Q: Which surface of the pilus assembly protein PilZ does this nanobody cover? Both chains are numbered sequentially, with no antibody numbering scheme.

Target: MNASALRYNMLQFSAPNVNALYAHYINKFQNGGIFVPTSRALELGAEVIVALTLPERPERFAIGGRVAWVTPAHAQHGRRQGIGVAFEADDKSKAVRAIIETTLGDMLTSGRGTQTF

Starting nanobody: QVQLQESGGGTVQPGGSLKLSCSAAPELDFSDYILGWFRQAPGQEREFVAGIGRRGRSAYYADSVKGRFTISRDNAMNAVYLQMNSVKAEDTAVYYCAAELLPLYGTVDDVEEYWGQGTQVTVSS

Predicted structure:
């Protein structure tokens, strides 16, 4: 019937524009990553799936990863409570990472602050 | 028809143990799938029992089975297991294996979802 309970650690993030995508992309992770604002309490190392929507694209990409960063509630100026997901090294994740980095272009070298690093 | 095949069901006394297994034909490679177990007792809706992530690093349990049941997977054997310990009468149900593959492109509503036929577990004296 319905196996949606298997997706217990599924998170959703939609980047409405390129600036939001930049602020949530985690370039310092070895395989890239995405910061997801959430009040859910997930442990470091937990397996997660991110349902990710990119600016001006209709696809909801499904990317596997693990929790590698936690920002607690009431974090300092400009940072939201949430978790950083380190992407897996598989071909599916690499394809989505390439789309993200193409979308961000020169912003990747800008040095602008993000929700994580 | 490619389907999941459960085995290991049967009758067990209260407080006893039973191990369920689920496997798939080789063309359905479990290593990319989230796997789990559900159960349905007579007159009740199917309920979640346990789930396990693709790499086996995270396992999740319904409150009613925490501490008594253990889910595990063996990707090389294309199998998922449910070790049932300290069983109770309330565990009597048909147990179903389930697998989900989320597509890289498309929506999460386009998941591939597979179910087994079920295996009966009966807890009785």
């Amino acid at each position: 019937m319905n196996a949606s309970a298997l997706r217990y650690n599924m998170l959703q993030f939609s980047a409405p524009n390129v600036n939001a995508l930049y602020a949530h992309y985690i370039n310092k992770f070895q395989n890239g990553g995405i910061f997801v604002p959430t009040s859910r309490a997930l442990e470091l190392g937990a397996e997660v799936i991110v349902a990710l929507t990119l600016p001006e694209r209709p696809e909801r990409f499904a990317i596997g990863g693990r929790v590698a960063w936690v920002t607690p509630a009431h974090a300092q100026h400009g940072r939201r409570q949430g978790i950083g997901v380190a992407f897996e090294a598989d071909d599916k994740s690499k394809a989505v990472r390439a789309i993200i980095e193409t979308t961000l272009g020169d912003m990747l070298t800008s040095g602008r602050g993000t929700q994580t690093f | 028809q490619v389907q999941l095949q459960e085995s290991g069901g049967g009758t067990v006394q209260p407080g006893g143990s039973l191990k369920l297994s689920c496997s798939a034909a080789p063309e359905l490679d479990f290593s990319d799938y989230i796997l789990g177990w559900f159960r349905q007792a007579p007159g009740q809706e199917r309920e979640f029992v346990a789930g396990i992530g693709r790499r086996g690093r995270s396992a999740y349990y319904a409150d009613s089975v925490k501490g008594r049941f253990t889910i595990s997977r063996d990707n090389a054997m294309n199998a998922v297991y449910l070790q049932m310990n300290s069983v109770k009468a309330e565990d009597t149900a048909v147990y179903y294996c389930a697998a989900e593959l989320l597509p890289l492109y498309g929506t999460v509503d386009d998941v591939e979802e597979y179910w087994g036929q079920g295996t009966q577990v009966t807890v009785s004296s």

A: The binder's framework and CDR1 lie over the target's N-terminal segment, around Ala3 to Leu6. CDR2 meets a strand at the target's Glu47, near acidic Glu88 and Asp90, while CDR3 reaches from the target's Arg7 to Arg60, Phe61 and Lys92. All structures and binding outcomes here are computed predictions, not laboratory measurements.

Q: What does the replacement G51L do in CDR2?

A: Predicted affinity falls. The binder's Gly51 only grazes the target's Leu6, and with leucine the complex cannot be placed reliably. There may be no room for a side chain, though that is an inference.

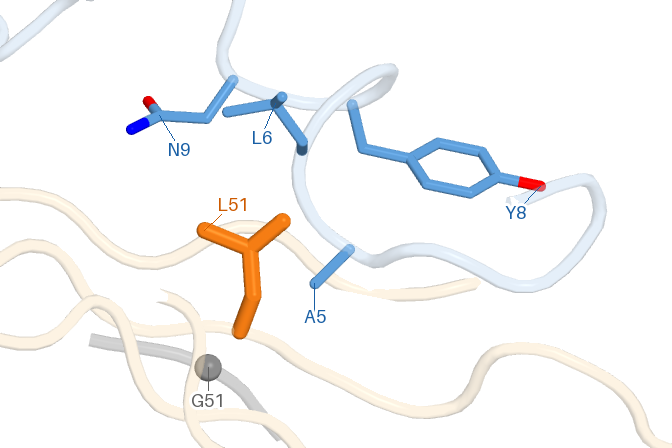
G51L near the target's Ala5, Leu6, Tyr8 and Asn9, with the old side chain gray, the new one orange and target residues blue. The close-ups each come from a single predicted structure, whose polar contacts are dashed; the text counts only contacts that most of the models share.

Q: And P103A, in CDR3?

A: This variant is a poorer predicted binder, with an uncertain pose. The binder's Pro103 makes little contact, just brushing the target's Ala62, so its value may lie in stiffening the loop.

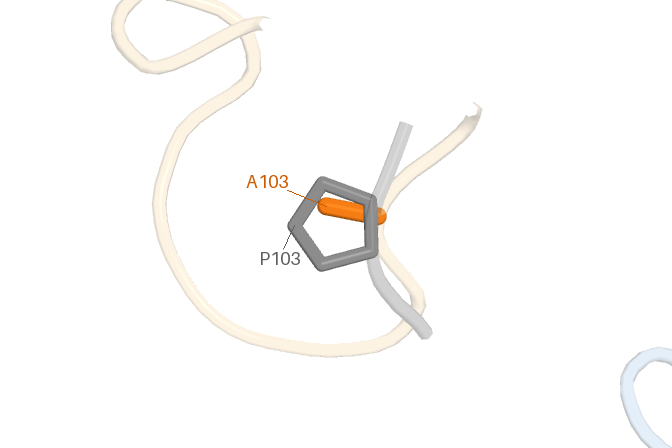
P103A, with no target residue near enough to be drawn.

Q: How does G36Y fare in CDR1?

A: It is computed to be unfavorable. The binder's Gly36 sits at the fringe of the target's Leu6. A tyrosine ring might crowd that helix, but no dependable pose emerges to confirm it.

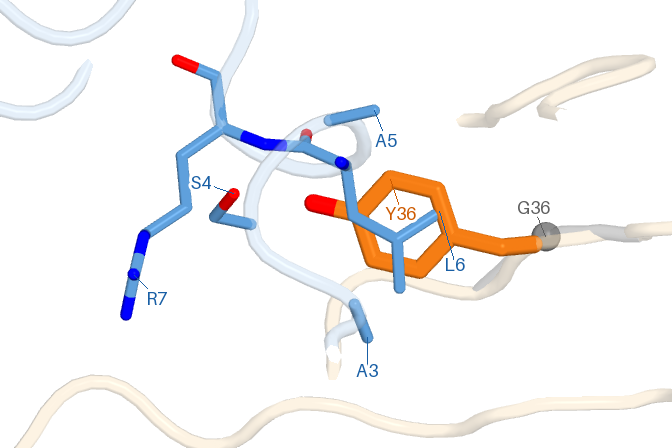
G36Y laid onto the earlier design's pose, beside the target's Ala3 to Arg7.

Q: What about L104F, in CDR3?

A: Predicted affinity rises, and this variant becomes the working design. The binder's Leu104 rests only against the target's Lys92. Phenylalanine also reaches Phe61 and Val96, and its backbone hydrogen-bonds to that of Ala62. The larger ring seems to fill a hydrophobic patch between strand and helix.

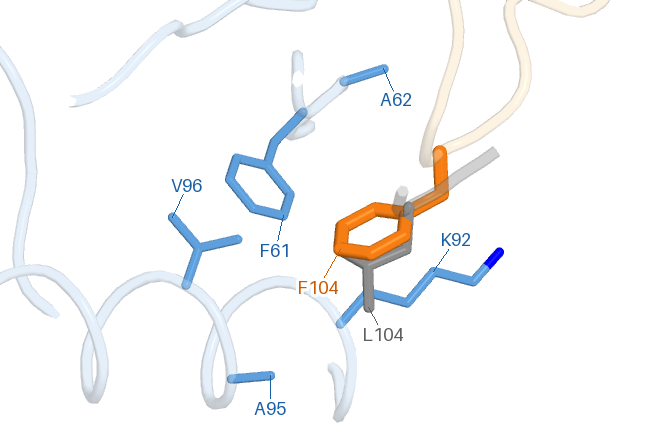
L104F among the target's Phe61, Ala62, Lys92, Ala95 and Val96.

Q: What comes of S58T in CDR2 together with V108P in CDR3?

A: The pair is predicted to stabilize the complex, and both are carried forward. Like serine, the binder's Thr58 lies against the target's Glu47 and hydrogen-bonds to its backbone. Pro108, like valine, only skims the target's Arg60. These unchanged contacts do not explain the gain, and neither replacement can be credited alone.

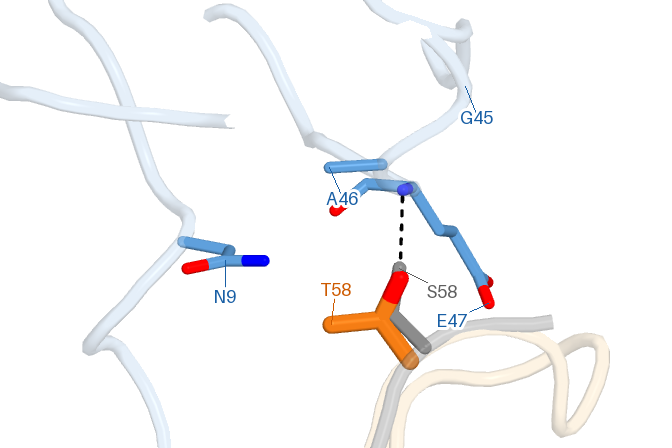
S58T beside the target's Asn9, Gly45, Ala46 and Glu47.

Q: Suppose CDR2 takes both G51R and R55Q?

A: Predicted affinity falls sharply, and the pose is unreliable. Arginine adds bulk near the target's Leu6, while glutamine removes the charge that pairs the binder's Arg55 with the target's Glu88. Either could be responsible.

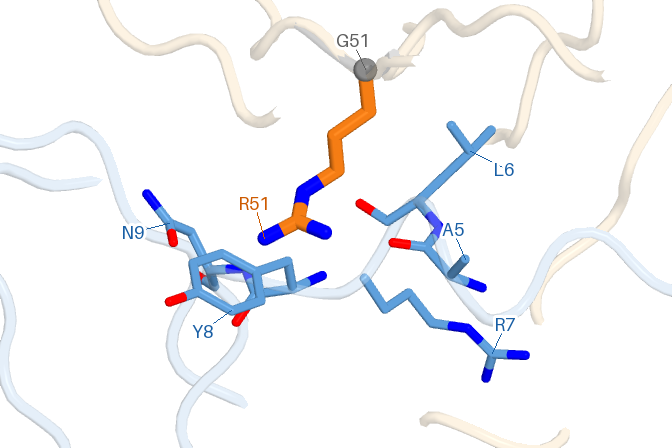
G51R laid onto the earlier design's pose, near the target's Ala5 to Asn9.

Q: What is the effect of G106N, in CDR3?

A: It is predicted to destabilize the complex. The binder's Gly106 shares a backbone hydrogen bond with the target's Arg60. Asparagine loses it, and the binder's Pro103 loses its own bond to Arg60. Glycine probably permits a backbone shape that this close approach needs.

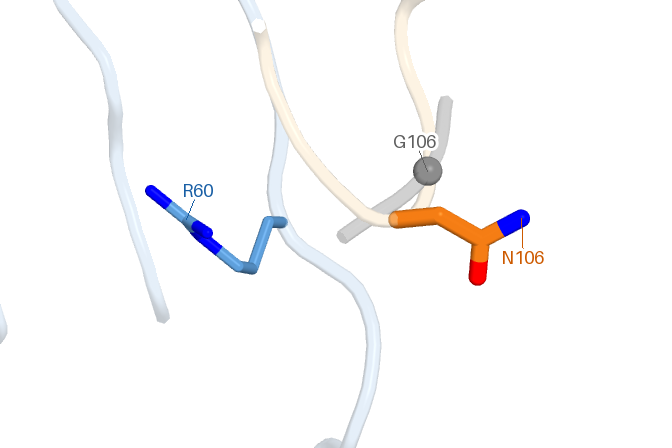
G106N next to the target's Arg60.

Q: And adding a hydroxyl with F104Y?

A: The variant is a much poorer predicted binder. Tyrosine keeps the contacts with the target's Ala62, Lys92 and Val96 and hydrogen-bonds to the Lys92 backbone, but leaves Phe61. The binder's Pro103 also releases the target's Arg60. Accommodating the hydroxyl may shift the ring and its loop, at a cost the new bond cannot repay.

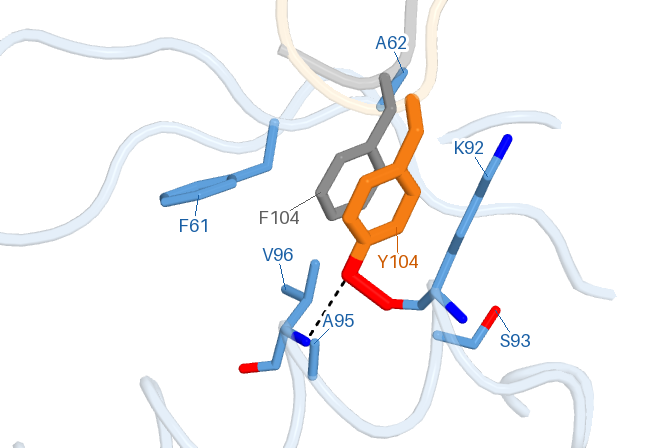
F104Y among the target's Phe61, Ala62, Lys92, Ser93, Ala95 and Val96.

Q: How does G53L do in CDR2?

A: It is computed to be unfavorable. Leucine presses against the target's Glu47, which glycine hardly reaches, while the binder's Pro103 and Thr107 lose backbone hydrogen bonds to the target's Arg60. A hydrophobic group may suit this acidic neighbor poorly.

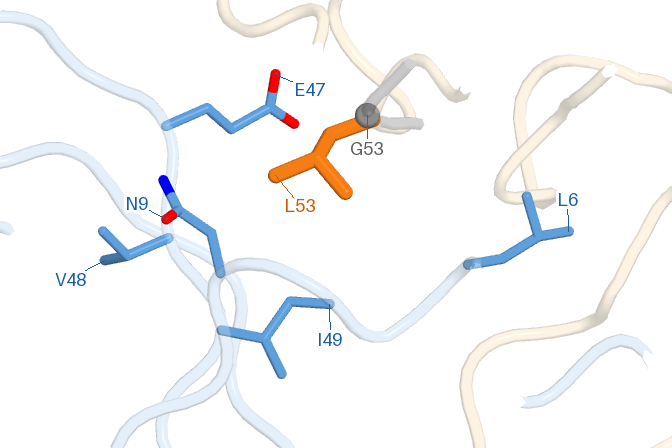
G53L near the target's Leu6, Asn9, Glu47, Val48 and Ile49.

Q: What happens with G106K and E113R, both in CDR3?

A: Predicted affinity drops steeply. Lysine forfeits glycine's backbone bond to the target's Arg60. The binder's Glu113 lies against the target's Asn2 and Ala3, hydrogen-bonding to the Ala3 backbone, whereas arginine only brushes Ser4 to Leu6. Two separate anchors are lost, and their shares of the damage are unknown.

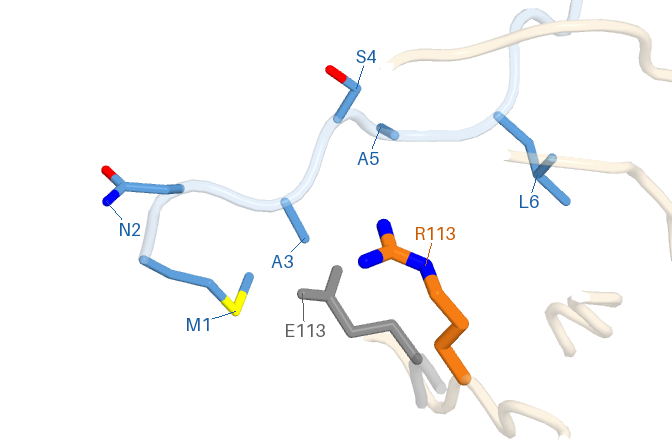
E113R beside the target's Met1 to Leu6.

Q: What does T58H bring?

A: A poorer predicted binder. Histidine hydrogen-bonds to the target's Asn9 and touches Ala46 and Glu47, but gives up threonine's bond to the Glu47 backbone. A short side chain with a hydroxyl, as in serine or threonine, appears to suit this strand better.

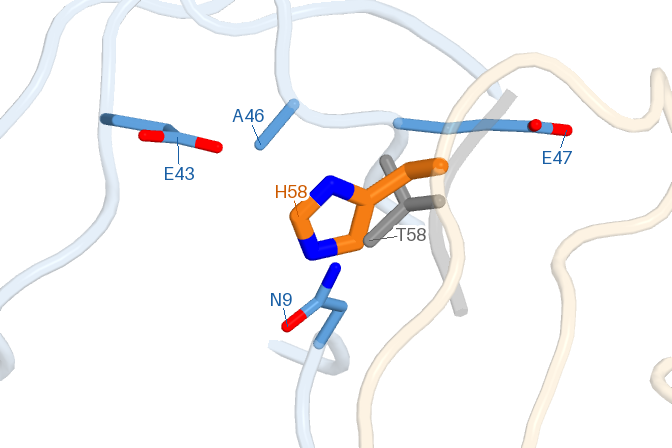
T58H near the target's Asn9, Glu43, Ala46 and Glu47.

Q: And returning to leucine with F104L?

A: Predicted affinity falls. Leucine keeps only the target's Lys92, losing Phe61, Val96 and the Ala62 bond, and the binder's Pro103 and Thr107 let go of the target's Arg60. This suggests that phenylalanine also helps seat the surrounding loop.

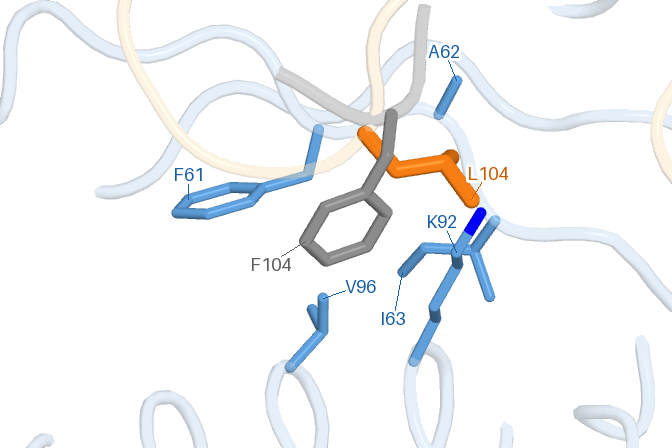
F104L among the target's Phe61, Ala62, Ile63, Lys92 and Val96.

Q: How does Y60W turn out in CDR2?

A: It is computed to be favorable and joins the working design. The binder's Tyr60 lies against the target's Leu6 and Tyr8, hydrogen-bonding to the Leu6 backbone. Tryptophan keeps both neighbors, adds Asn9 and bonds to the Ala5 backbone instead. Its broader ring probably covers more surface while still supplying a hydrogen-bond donor.

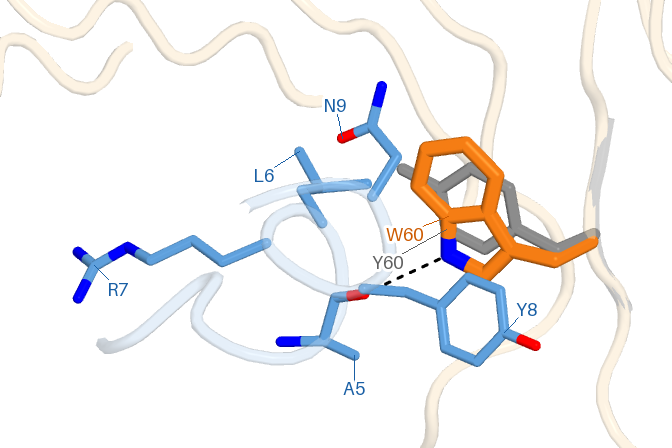
Y60W along the target's Ala5 to Asn9.

Q: What about G53Q?

A: Predicted affinity is about the same, so glycine stays. Where glycine makes only faint contact, glutamine touches the target's Asn9, Glu47 and Ile49 and hydrogen-bonds to the Asn9 backbone. The binder's Trp60 loses Asn9, however, which may offset the gain. Given leucine's result, the kind of side chain seems to matter more here than bulk.

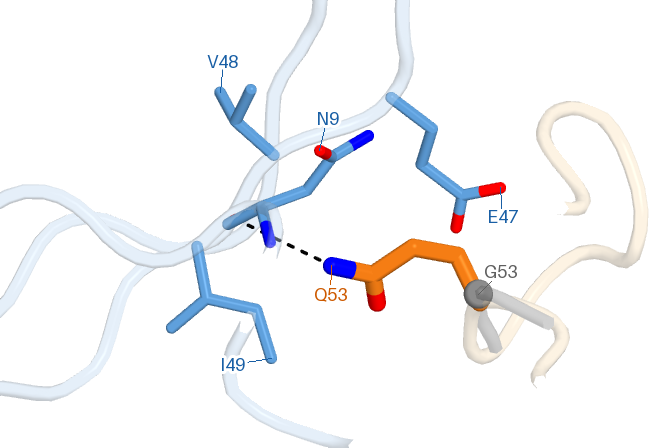
G53Q near the target's Asn9, Glu47, Val48 and Ile49.

Q: Does P108F change anything?

A: It is computed to be roughly neutral and is not kept. Phenylalanine spreads over the target's Gln12, Ala51 and Arg60, where proline merely skims Arg60, while the binder's Ile34 loses the target's Met10. Extra contact need not mean higher predicted affinity.

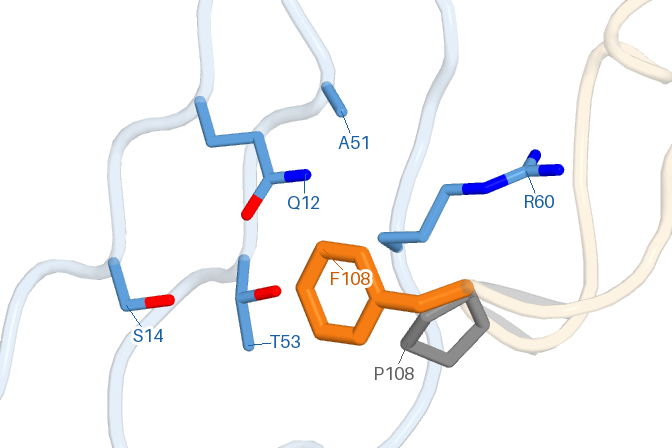
P108F near the target's Gln12, Ser14, Ala51, Thr53 and Arg60.

Q: And Y105Q, in CDR3?

A: Predicted stability hardly moves, and tyrosine remains. The binder's Tyr105 hydrogen-bonds to the target's Glu59 and leans on Glu59 and Phe61. Glutamine retains only Phe61, so the Glu59 contact appears dispensable.

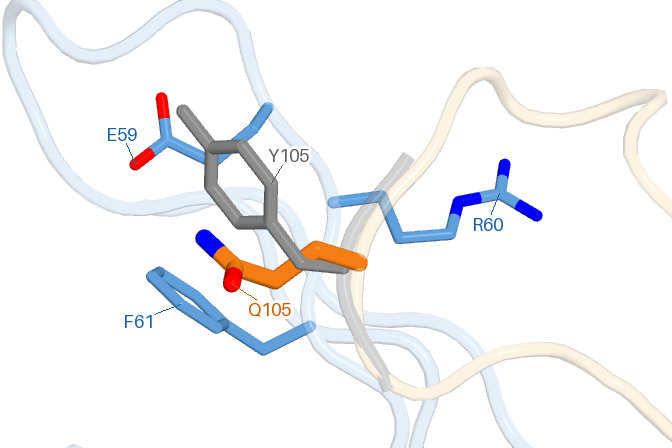
Y105Q beside the target's Glu59, Arg60 and Phe61.

Q: What follows from G51M with R55Y?

A: Together they are predicted to destabilize the complex greatly. Methionine, like glycine, scarcely meets the target's Leu6. Tyrosine keeps the Glu47 contacts and hydrogen-bonds to the target's Asp90, but the binder's positions 54 and 55 both lose their salt bridges to Glu88, although its Arg57 gains one. Crowding or lost charge could explain the result; the pair does not separate them.

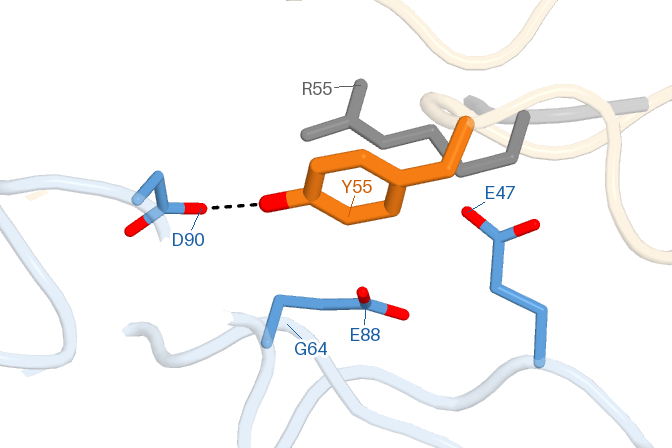
R55Y near the target's Glu47, Gly64, Glu88 and Asp90.

Q: Which design is best overall?

A: The one carrying S58T, Y60W, L104F and V108P. It is a far better predicted binder than the start, with moderate confidence in its modelled interface.

Final nanobody: QVQLQESGGGTVQPGGSLKLSCSAAPELDFSDYILGWFRQAPGQEREFVAGIGRRGRTAWYADSVKGRFTISRDNAMNAVYLQMNSVKAEDTAVYYCAAELLPFYGTPDDVEEYWGQGTQVTVSS

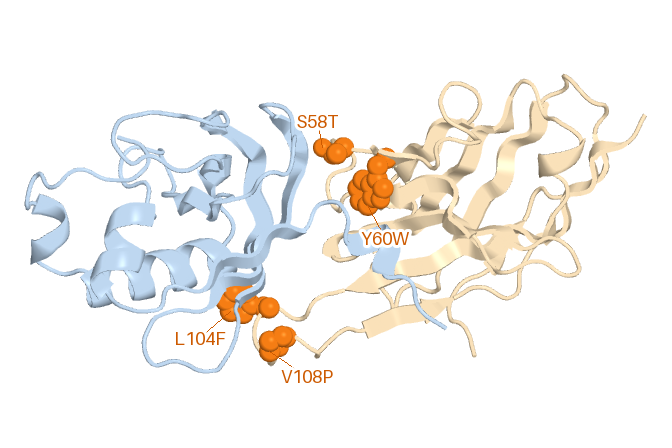
The final complex, with the target pale blue, the binder pale orange and side chains that differ from the start as orange spheres.

Q: What does this target want from a binder?

A: The predictions favor two well-fitted aromatic rings: phenylalanine at binder position 104, against the target's Phe61, Lys92 and Val96, and tryptophan at 60, along the target's Leu6, Tyr8 and Asn9. Leucine and especially tyrosine are poorer at 104.

They also favor close backbone pairing, with the binder's Pro103 and Gly106 at the target's Arg60 and a small hydroxyl side chain at 58 bonding to the target's Glu47. The binder's Arg54 and Arg55 complement the target's Glu88, and its Glu113 holds the target's N-terminus, though none of these three is changed in isolation.

Binder positions 105 and 108 tolerate the alternatives tried, and 53 accepts glutamine but not leucine. The predictions argue against replacing the binder's glycines at 36, 51 and 106 with bulky residues, and against trading an existing backbone hydrogen bond for a larger side chain that cannot make one.